The target is a bacterial DUF433 domain-containing protein: MAARSAAGPSLHDLASLVPEVRTVSSRAVIHSDPEILGGTPVFVGTRVPAQALIDYFEGGHSLVEFLEDFPSVKREQAIAALELAKEALLSGATASR

The starting design is a nanobody: QVQLQESGGGLVQAGGSLRLSCTASGRTSDLVAMGWFRQAPGKDREFVAAIILKYGVADNAGSVKGRFTISRDNAKNTVYLQMNSLKPEDTAVYYCAARTFSPSGGRREYEYWGQGTQVTVSS

In silico complex, binder last:
């Protein structure tokens, strides 16, 4: 009569409880301030132009070389900037038709 | 085939200031960075400060941060080290150095060196 243990909670498919991995995407990775290099876009917290990262790749240089030359830039900032550039590039390509 | 000429070294009392200059000549168009290293007697040469010439972005060793400032004048192929609040432990031979890009990539692997200028800080 007391059937309160009939439920088998250990049989729940709890694999679906994978926490949602949230990419921090609404942060200022690149920022323009008129008092920093005349408003040139820089990595937040630095005086390093975002253009320098692209210049390094265009010149055939690696992310490692860039980070060694610009140690005020954190690796995660550089990766986040590349993700923003990727999103803009992919959206712009479909829009420029 | 880059030559580096330092100037500005000398004797100064503790708390004083000096400005070092380094002018590059020869094939300078491939230079990426210029900087300063120092070597005190009986010690290994140590990094002091460097600047990435194209962007003017500087990096300083922690021991001199806030007291030394590196700057550049690309029109003159010259970098400067402004040294303020000097201490006796800053006494060393200061070497200007310059580098290009290198396949081995280390930011402290410099190819061209000046002959050094003595800085002596008396107590």
């Amino acid at each position: 009569m007391a059937a309160r243990s009939a439920a088998g909670p250990s049989l729940h498919d709890l694999a679906s409880l994978v926490p949602e991995v949230r990419t921090v995407s609404s942060r200022a990775v690149i920022h323009s301030d008129p008092e920093i290099l005349g408003g040139t876009p820089v990595f937040v917290g630095t005086r390093v132009p975002a253009q320098a990262l692209i210049d390094y790749f265009e010149g055939g240089h690696s992310l490692v070389e860039f980070l060694e030359d610009f140690p005020s830039v954190k690796r995660e900032q550089a990766i986040a900037a590349l993700e923003l550039a990727k999103e803009a590039l992919l959206s712009g390509a479909t829009a420029s038709r | 085939q880059v030559q580096l000429q330092e100037s500005g070294g000398g004797l100064v009392q503790a708390g004083g200031s000096l400005r070092l200059s380094c002018t590059a000549s020869g094939r300078t168009s491939d230079l990426v960075a210029m900087g300063w290293f120092r070597q005190a007697p009986g010690k290994d040469r140590e990094f002091v400060a460097a600047i990435i010439l194209k962007y003017g972005v500087a990096d300083n060793a922690g021991s001199v941060k806030g007291r030394f400032t590196i700057s550049r004048d690309n029109a003159k192929n010259t970098v400067y080290l402004q040294m303020n609040s000097l201490k006796p432990e800053d006494t060393a031979v200061y070497y200007c150095a310059a580098r290009t890009f290198s396949p081995s990539g280390g930011r402290r692997e410099y190819e061209y060196w000046g002959q050094g200028t003595q800085v002596t800080v008396s107590s």

The site combines helical target residues (Ala52, Asp55, Tyr56, Gly59, Glu65, Asp69) with loop residues (Arg47 to Pro49, Gly60, His61, Phe70, Pro71), placing acidic groups around a hydrophobic patch. The nanobody's CDR2 covers the patch around target Phe70 and pairs Lys54 with target Asp55. From CDR3, Arg99 pairs with target Asp69, and Phe101 lies against target Tyr56 and His61.

Every structure and binding effect described here is computed, not measured. Numbering is sequential along each chain and follows no antibody scheme. Each step makes substitutions in the nanobody and is compared with the template, the best design so far.

## Step 1: Val57 and Gly105

Val57 to Ile with Gly105 to Arg greatly reduces predicted binding. In the template, CDR2's Val57 rests on target Val48 and Phe70, and CDR3's Gly105 grazes target Glu65. Arginine might seem suited to that acid, but the variant finds no reliable pose, so the cause is unclear. The starting design remains the template.

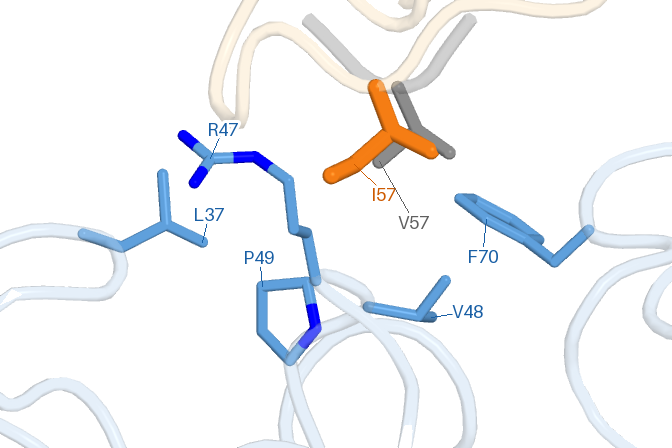
Val57 to Ile near target Val48 and Phe70, with the old side chain gray, the new one orange and target residues blue. In every panel, a dashed line is a polar contact in that particular model; the text goes by what most predictions agree on, which may be fewer bonds.

## Step 2: Val32 and Ser102

With Val32 to His and Ser102 to Tyr, predicted binding is improved. Both original residues only brush the target. His32, in CDR1, now lies against target Tyr56 and hydrogen-bonds to it. Tyr102, in CDR3, covers target Gly59 and bonds to its backbone, and the nanobody's Phe101 also reaches that glycine. The longer, polar rings plausibly fill unused space, and both enter the template.

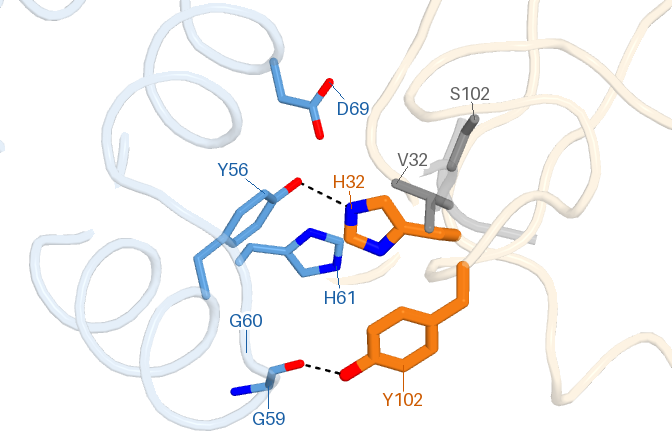
Val32 to His and Ser102 to Tyr, beside target Tyr56, Gly59 and His61.

## Step 3: Tyr55 and Tyr102

Tyr55 to Met and Tyr102 to Arg leave predicted binding far lower, with no dependable pose. CDR2's Tyr55 normally sets its ring against target Pro49, Ala52 and Phe70 while hydrogen-bonding to target Asp55. Methionine offers neither ring nor hydroxyl, a plausible cost, though Tyr102 is lost too. The template stays.

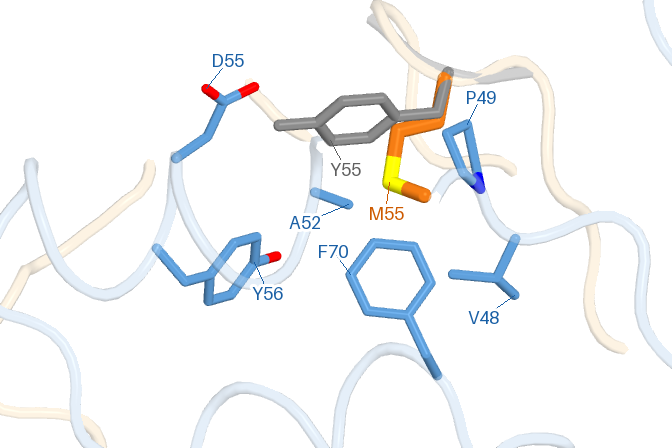
Tyr55 to Met, laid onto the earlier pose near target Pro49, Ala52, Asp55 and Phe70.

## Step 4: Ile52 and Val57

Predicted binding is reduced by Ile52 to Tyr with Val57 to Ile. In CDR2, Tyr52 keeps the contacts with target Asp69 and Phe70 and adds a hydrogen bond to Asp69, while Ile57 additionally reaches target Arg47. These gains do not explain the decline, and neither substitution is kept.

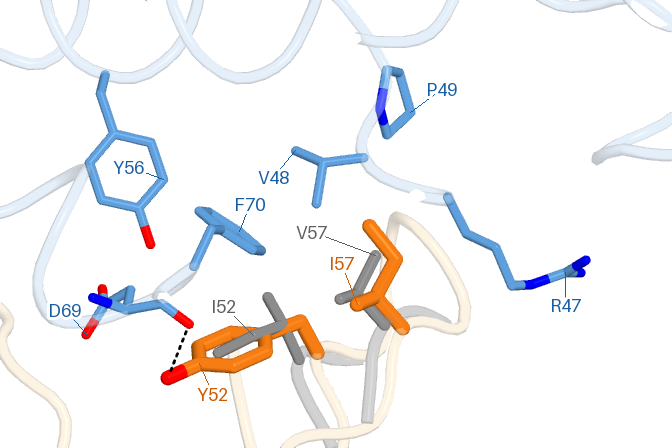
Ile52 to Tyr and Val57 to Ile, near target Arg47, Val48, Asp69 and Phe70.

## Step 5: Ile52 and Lys54

Combining Ile52 to Trp with Lys54 to Phe sharply reduces predicted binding, and the variant cannot be placed reliably. Phenylalanine cannot replace the lysine's salt bridge to target Asp55, and tryptophan may be too bulky beside target Asp69 and Phe70. Both are discarded.

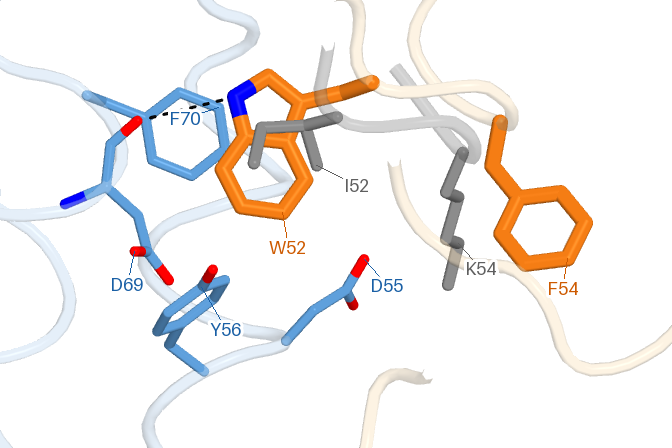
Ile52 to Trp and Lys54 to Phe, with target Asp55, Asp69 and Phe70.

## Step 6: Arg99 and Arg108

For Arg99 to Pro with Arg108 to Leu, predicted binding is greatly reduced. Both CDR3 arginines form salt bridges with target Asp69 in the template, and Arg108 also bonds to the backbone of target Glu68. Losing these charges, perhaps with proline distorting the loop, could explain why no convincing pose emerges. The arginines stay.

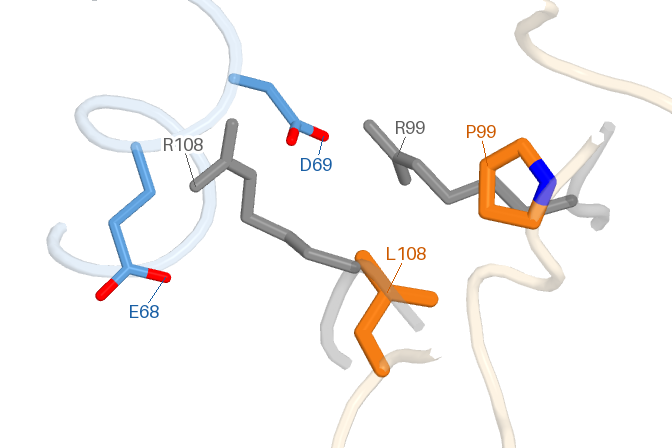
Arg99 to Pro and Arg108 to Leu, laid onto the earlier pose by target Glu68 and Asp69.

## Step 7: Tyr55 and Val57

Tyr55 to Thr and Val57 to Glu bring a large reduction in predicted binding, leaving the pose uncertain. Threonine is probably too short to span the tyrosine's contacts, and glutamate would put a charge against hydrophobic target Val48 and Phe70. The template is retained.

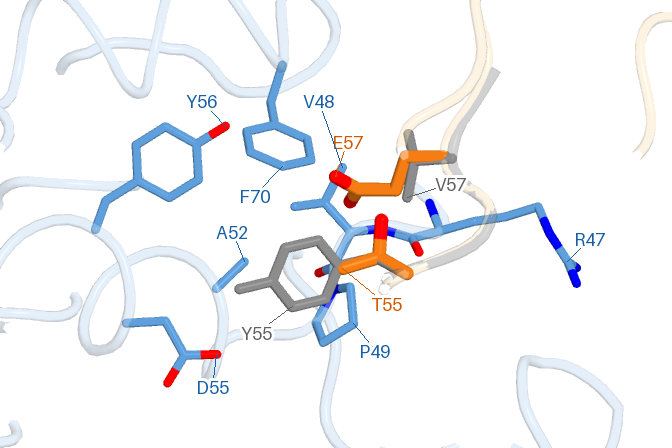
Tyr55 to Thr and Val57 to Glu, laid onto the earlier pose near target Val48, Asp55 and Phe70.

## Step 8: Arg99 and Arg107

With Arg99 to Gly and Arg107 to Leu, predicted binding is much reduced and no trustworthy pose remains. CDR3 gives up salt bridges from Arg99 to target Asp69 and from Arg107 to target Glu68. As in step 6, this acidic stretch seems to need positive partners, and the variant is dropped.

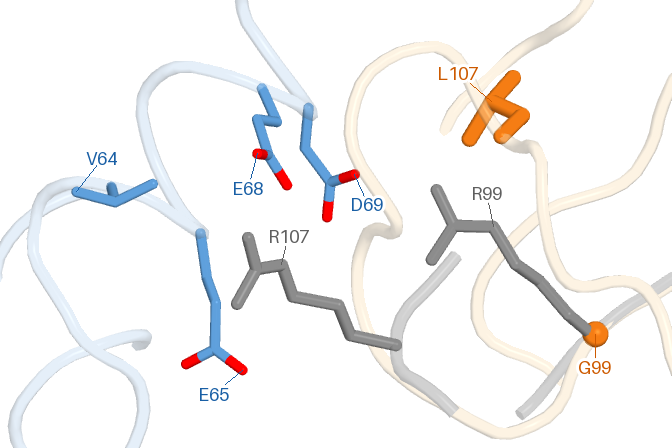
Arg99 to Gly and Arg107 to Leu, laid onto the earlier pose by target Glu65, Glu68 and Asp69.

## Step 9: Asp59 and Tyr102

Asp59 to Leu with Tyr102 to Glu improves predicted binding. Leu59, in CDR2, keeps the contact with target Pro71 and adds target Asp69, so removing a negative charge near that acid may help. Glu102 merely skims target His61, and both it and Phe101 lose touch with target Gly59. However, the nanobody's Pro103 now meets target His61, and its Ser104 backbone bonds to target Glu65. Tyr102 is evidently dispensable here, and both substitutions carry forward.

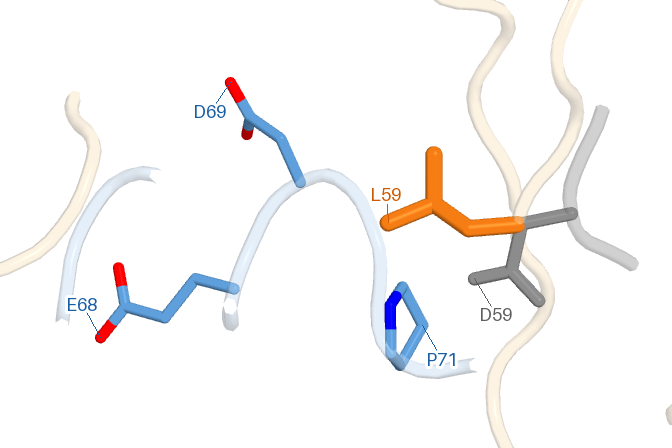
Asp59 to Leu, beside target Glu68, Asp69 and Pro71.

## Step 10: Leu59 and Pro103

Predicted binding is reduced when Leu59 to Gln accompanies Pro103 to Gly. Gln59 touches target Pro71 but no longer Asp69. Gly103 loses the proline's fit against target Gly60 and His61, and neighboring Ser104 loses its hydrogen bonds to target Glu65. Proline's rigidity may hold this part of CDR3 in place. The template stands.

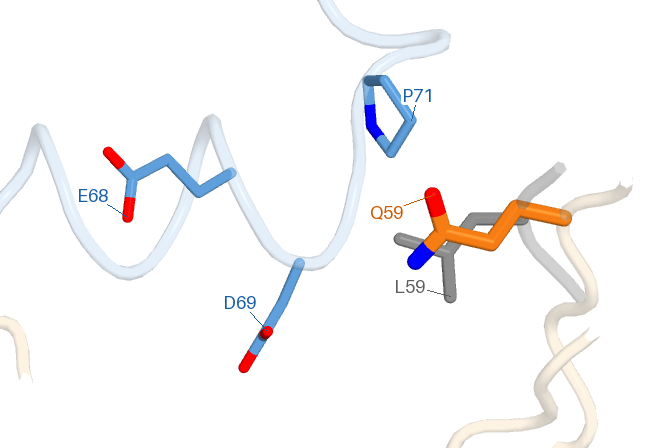
Leu59 to Gln, near target Asp69 and Pro71.

## Step 11: Ile52 and Phe101

Ile52 to Phe together with Phe101 to Val greatly reduces predicted binding, and no credible pose is found. The template's Phe101 lies against target Tyr56 and His61, with its backbone bonded to His61. Valine may be too small for that role, but this pair cannot separate the two effects. Neither is adopted.

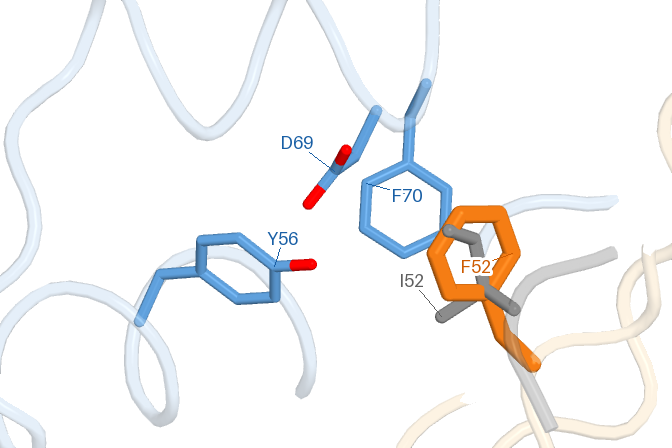
Ile52 to Phe, with target Tyr56, Asp69 and Phe70.

## Step 12: His32 and Gly105

After His32 to Tyr and Gly105 to Asn, predicted binding is far lower. Tyr32 reproduces the histidine's contact and hydrogen bond with target Tyr56, whereas Asn105 loses the glycine's backbone bond to target Glu65. The loop may need glycine's conformational freedom, although the larger ring at 32 could also contribute. The template is kept.

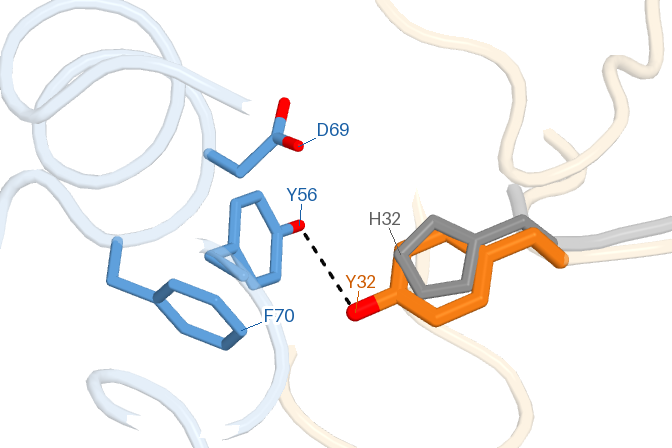
His32 to Tyr, near target Tyr56 and Asp69.

## Step 13: Ile52 and Glu102

Ile52 to Leu and Glu102 to Gly reduce predicted binding heavily. Both positions keep their target partners, but their neighbors do not: Pro103 leaves target Gly60 and His61, and Ser104 loses its backbone bond to target Glu65. A glycine at 102 may loosen CDR3. The variant is set aside.

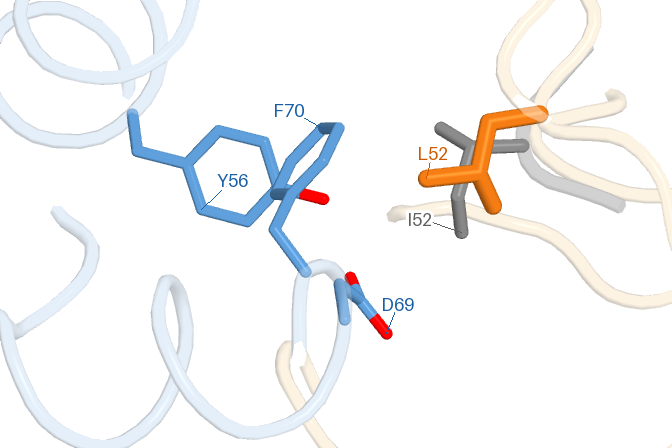
Ile52 to Leu, beside target Asp69 and Phe70.

## Step 14: His32 and Phe101

Predicted binding is greatly reduced with His32 to Asn and Phe101 to Leu. Asn32 still hydrogen-bonds to target Tyr56 but no longer lies against it. Leu101 touches target Tyr56 and His61 but lacks the backbone bond to His61. Flat rings may suit this surface better, and the template keeps both.

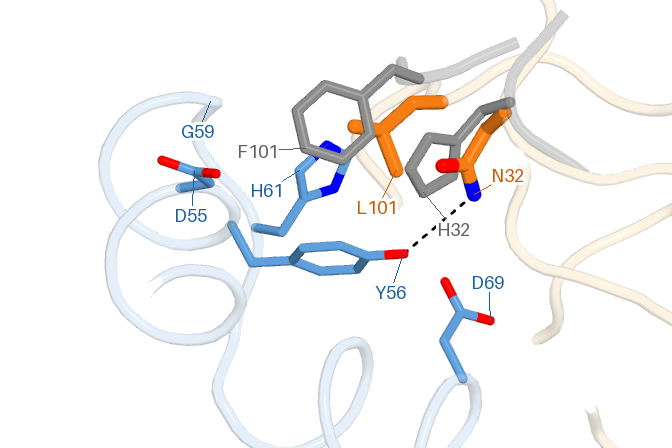
His32 to Asn and Phe101 to Leu, around target Tyr56 and His61.

## Step 15: Arg99 and Ser104

Pairing Arg99 to Tyr with Ser104 to Lys gives a steep reduction in predicted binding. The salt bridge to target Asp69 becomes a neutral hydrogen bond. Lys104 keeps the backbone bond to target Glu65 but loses the serine's side-chain bond and forms no salt bridge in return. Either loss could matter, and neither substitution is retained.

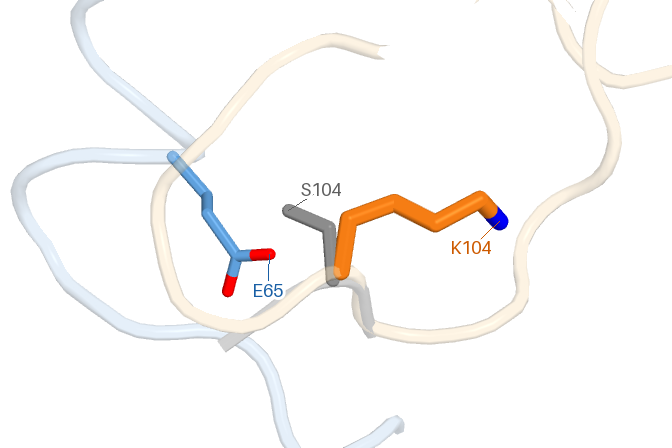
Ser104 to Lys, beside target Glu65.

## Step 16: Ile52 and Val57

With Ile52 to Met and Val57 to Met, predicted binding is strongly reduced. Met52 keeps target Asp69 and Phe70, while Met57 retains Phe70 but trades target Val48 for Arg47. These flexible chains may fit less snugly, though so modest a change in contacts hardly explains the size of the loss. The template stays.

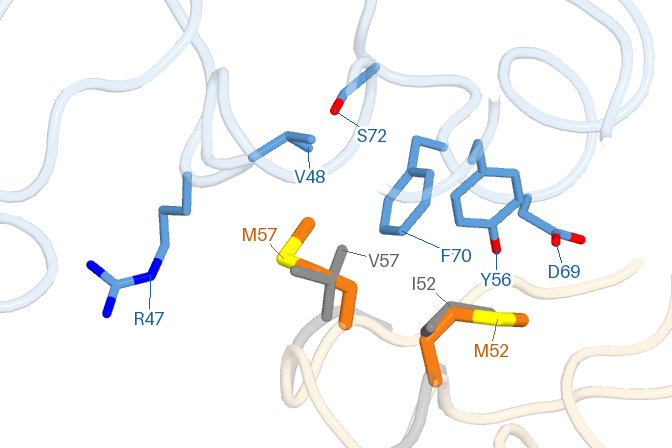
Ile52 to Met and Val57 to Met, near target Arg47, Val48, Asp69 and Phe70.

## Step 17: Ile52, Leu59 and Glu111

Ile52 to Phe, Leu59 to Asn and Glu111 to Leu together improve predicted binding. Phe52 puts an aromatic ring against target Asp69 and Phe70. Asn59 exchanges the leucine's contacts for a hydrogen bond to the backbone of target Asp69. Position 111, in CDR3, makes no lasting contact either way, though losing its charge may suit an acidic site. No single substitution can be credited, but Phe52's presence here suggests that Val101 was the problem in step 11. All three join the template.

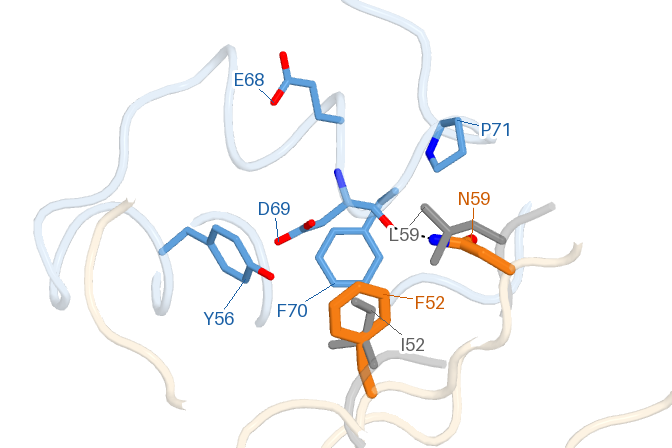
Ile52 to Phe and Leu59 to Asn, with target Asp69, Phe70 and Pro71.

## Step 18: Phe101 and Ser104

Phe101 to Leu with Ser104 to Tyr reduces predicted binding. Leu101 loses the ring's contact with target Asp55 and the backbone bond to target His61. CDR3 appears to shift: Tyr104 leaves target Glu65 for a backbone bond with target Gly59, Glu102's backbone bonds to target His61, and Pro103 comes away from the target. The new contacts seem not to compensate, and the template holds.

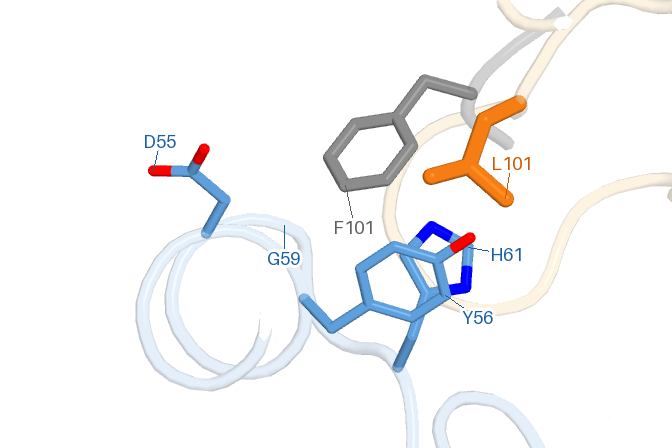
Phe101 to Leu, near target Asp55, Tyr56, Gly59 and His61.

## Step 19: Asn59 and Phe101

For Asn59 to Thr with Phe101 to Leu, predicted binding is greatly reduced. Thr59 makes no persistent contact, forfeiting the bond to target Asp69's backbone. Leu101 again loses target Asp55 and the backbone bond to target His61, while Pro103 slips off target Gly60. Both loops appear to lose an anchor, and neither substitution is kept.

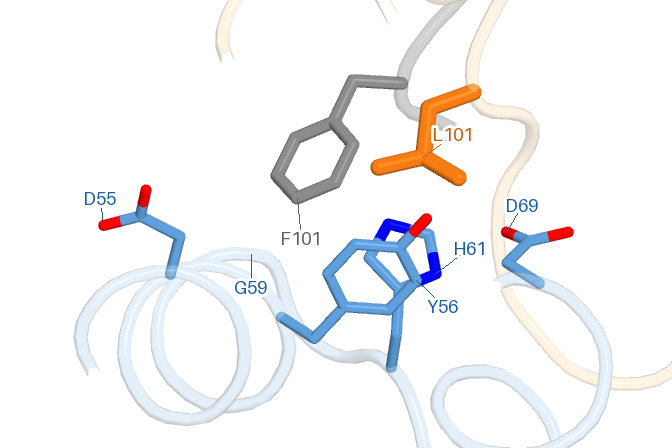
Phe101 to Leu, among target Asp55, Tyr56 and His61.

## The final design

The best design overall comes from step 17: QVQLQESGGGLVQAGGSLRLSCTASGRTSDLHAMGWFRQAPGKDREFVAAIFLKYGVANNAGSVKGRFTISRDNAKNTVYLQMNSLKPEDTAVYYCAARTFEPSGGRREYLYWGQGTQVTVSS

It differs from the start by Val32 to His, Ile52 to Phe, Asp59 to Asn, Ser102 to Glu and Glu111 to Leu. Its predicted binding is greatly improved, and its interface is modelled with confidence.

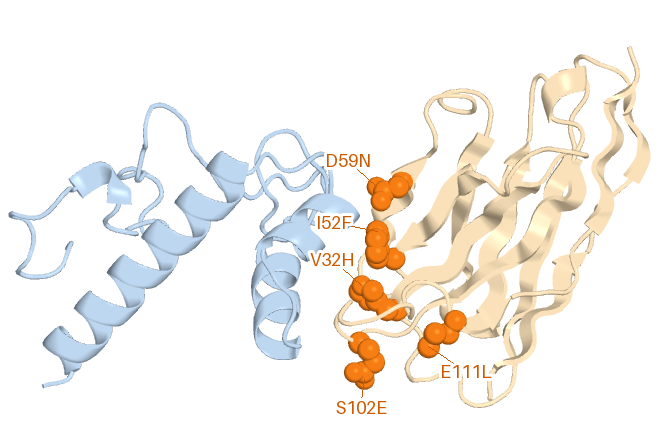
The whole final complex, with the target pale blue, the binder pale orange and side chains that differ from the start as orange spheres.

## What this target wants

Because substitutions always come in groups, each preference is an inference. On the hydrophobic patch around target Phe70, the predictions favor a binder with Phe52, a compact Val57 and Tyr55, whose hydroxyl also reaches target Asp55. Around target Tyr56 and His61 they favor rings: His32 and Phe101.

The target's acids appear to want positive partners: Lys54 for target Asp55 and Arg99 for target Asp69, with Arg107 and Arg108 worth preserving nearby. Binder position 59 does best with a neutral residue that reaches target Asp69, such as Asn or Leu. In CDR3, Pro103, Ser104 and Gly105 seem to seat the loop against target Gly60, His61 and Glu65.

The predictions disfavor removing those positive charges, shrinking Tyr55 or Phe101, enlarging or charging Val57, replacing Gly105, and putting glycine at 102 or 103. Added contacts alone do not guarantee better predicted binding, and a substitution should also be judged by whether its neighbors stay in place.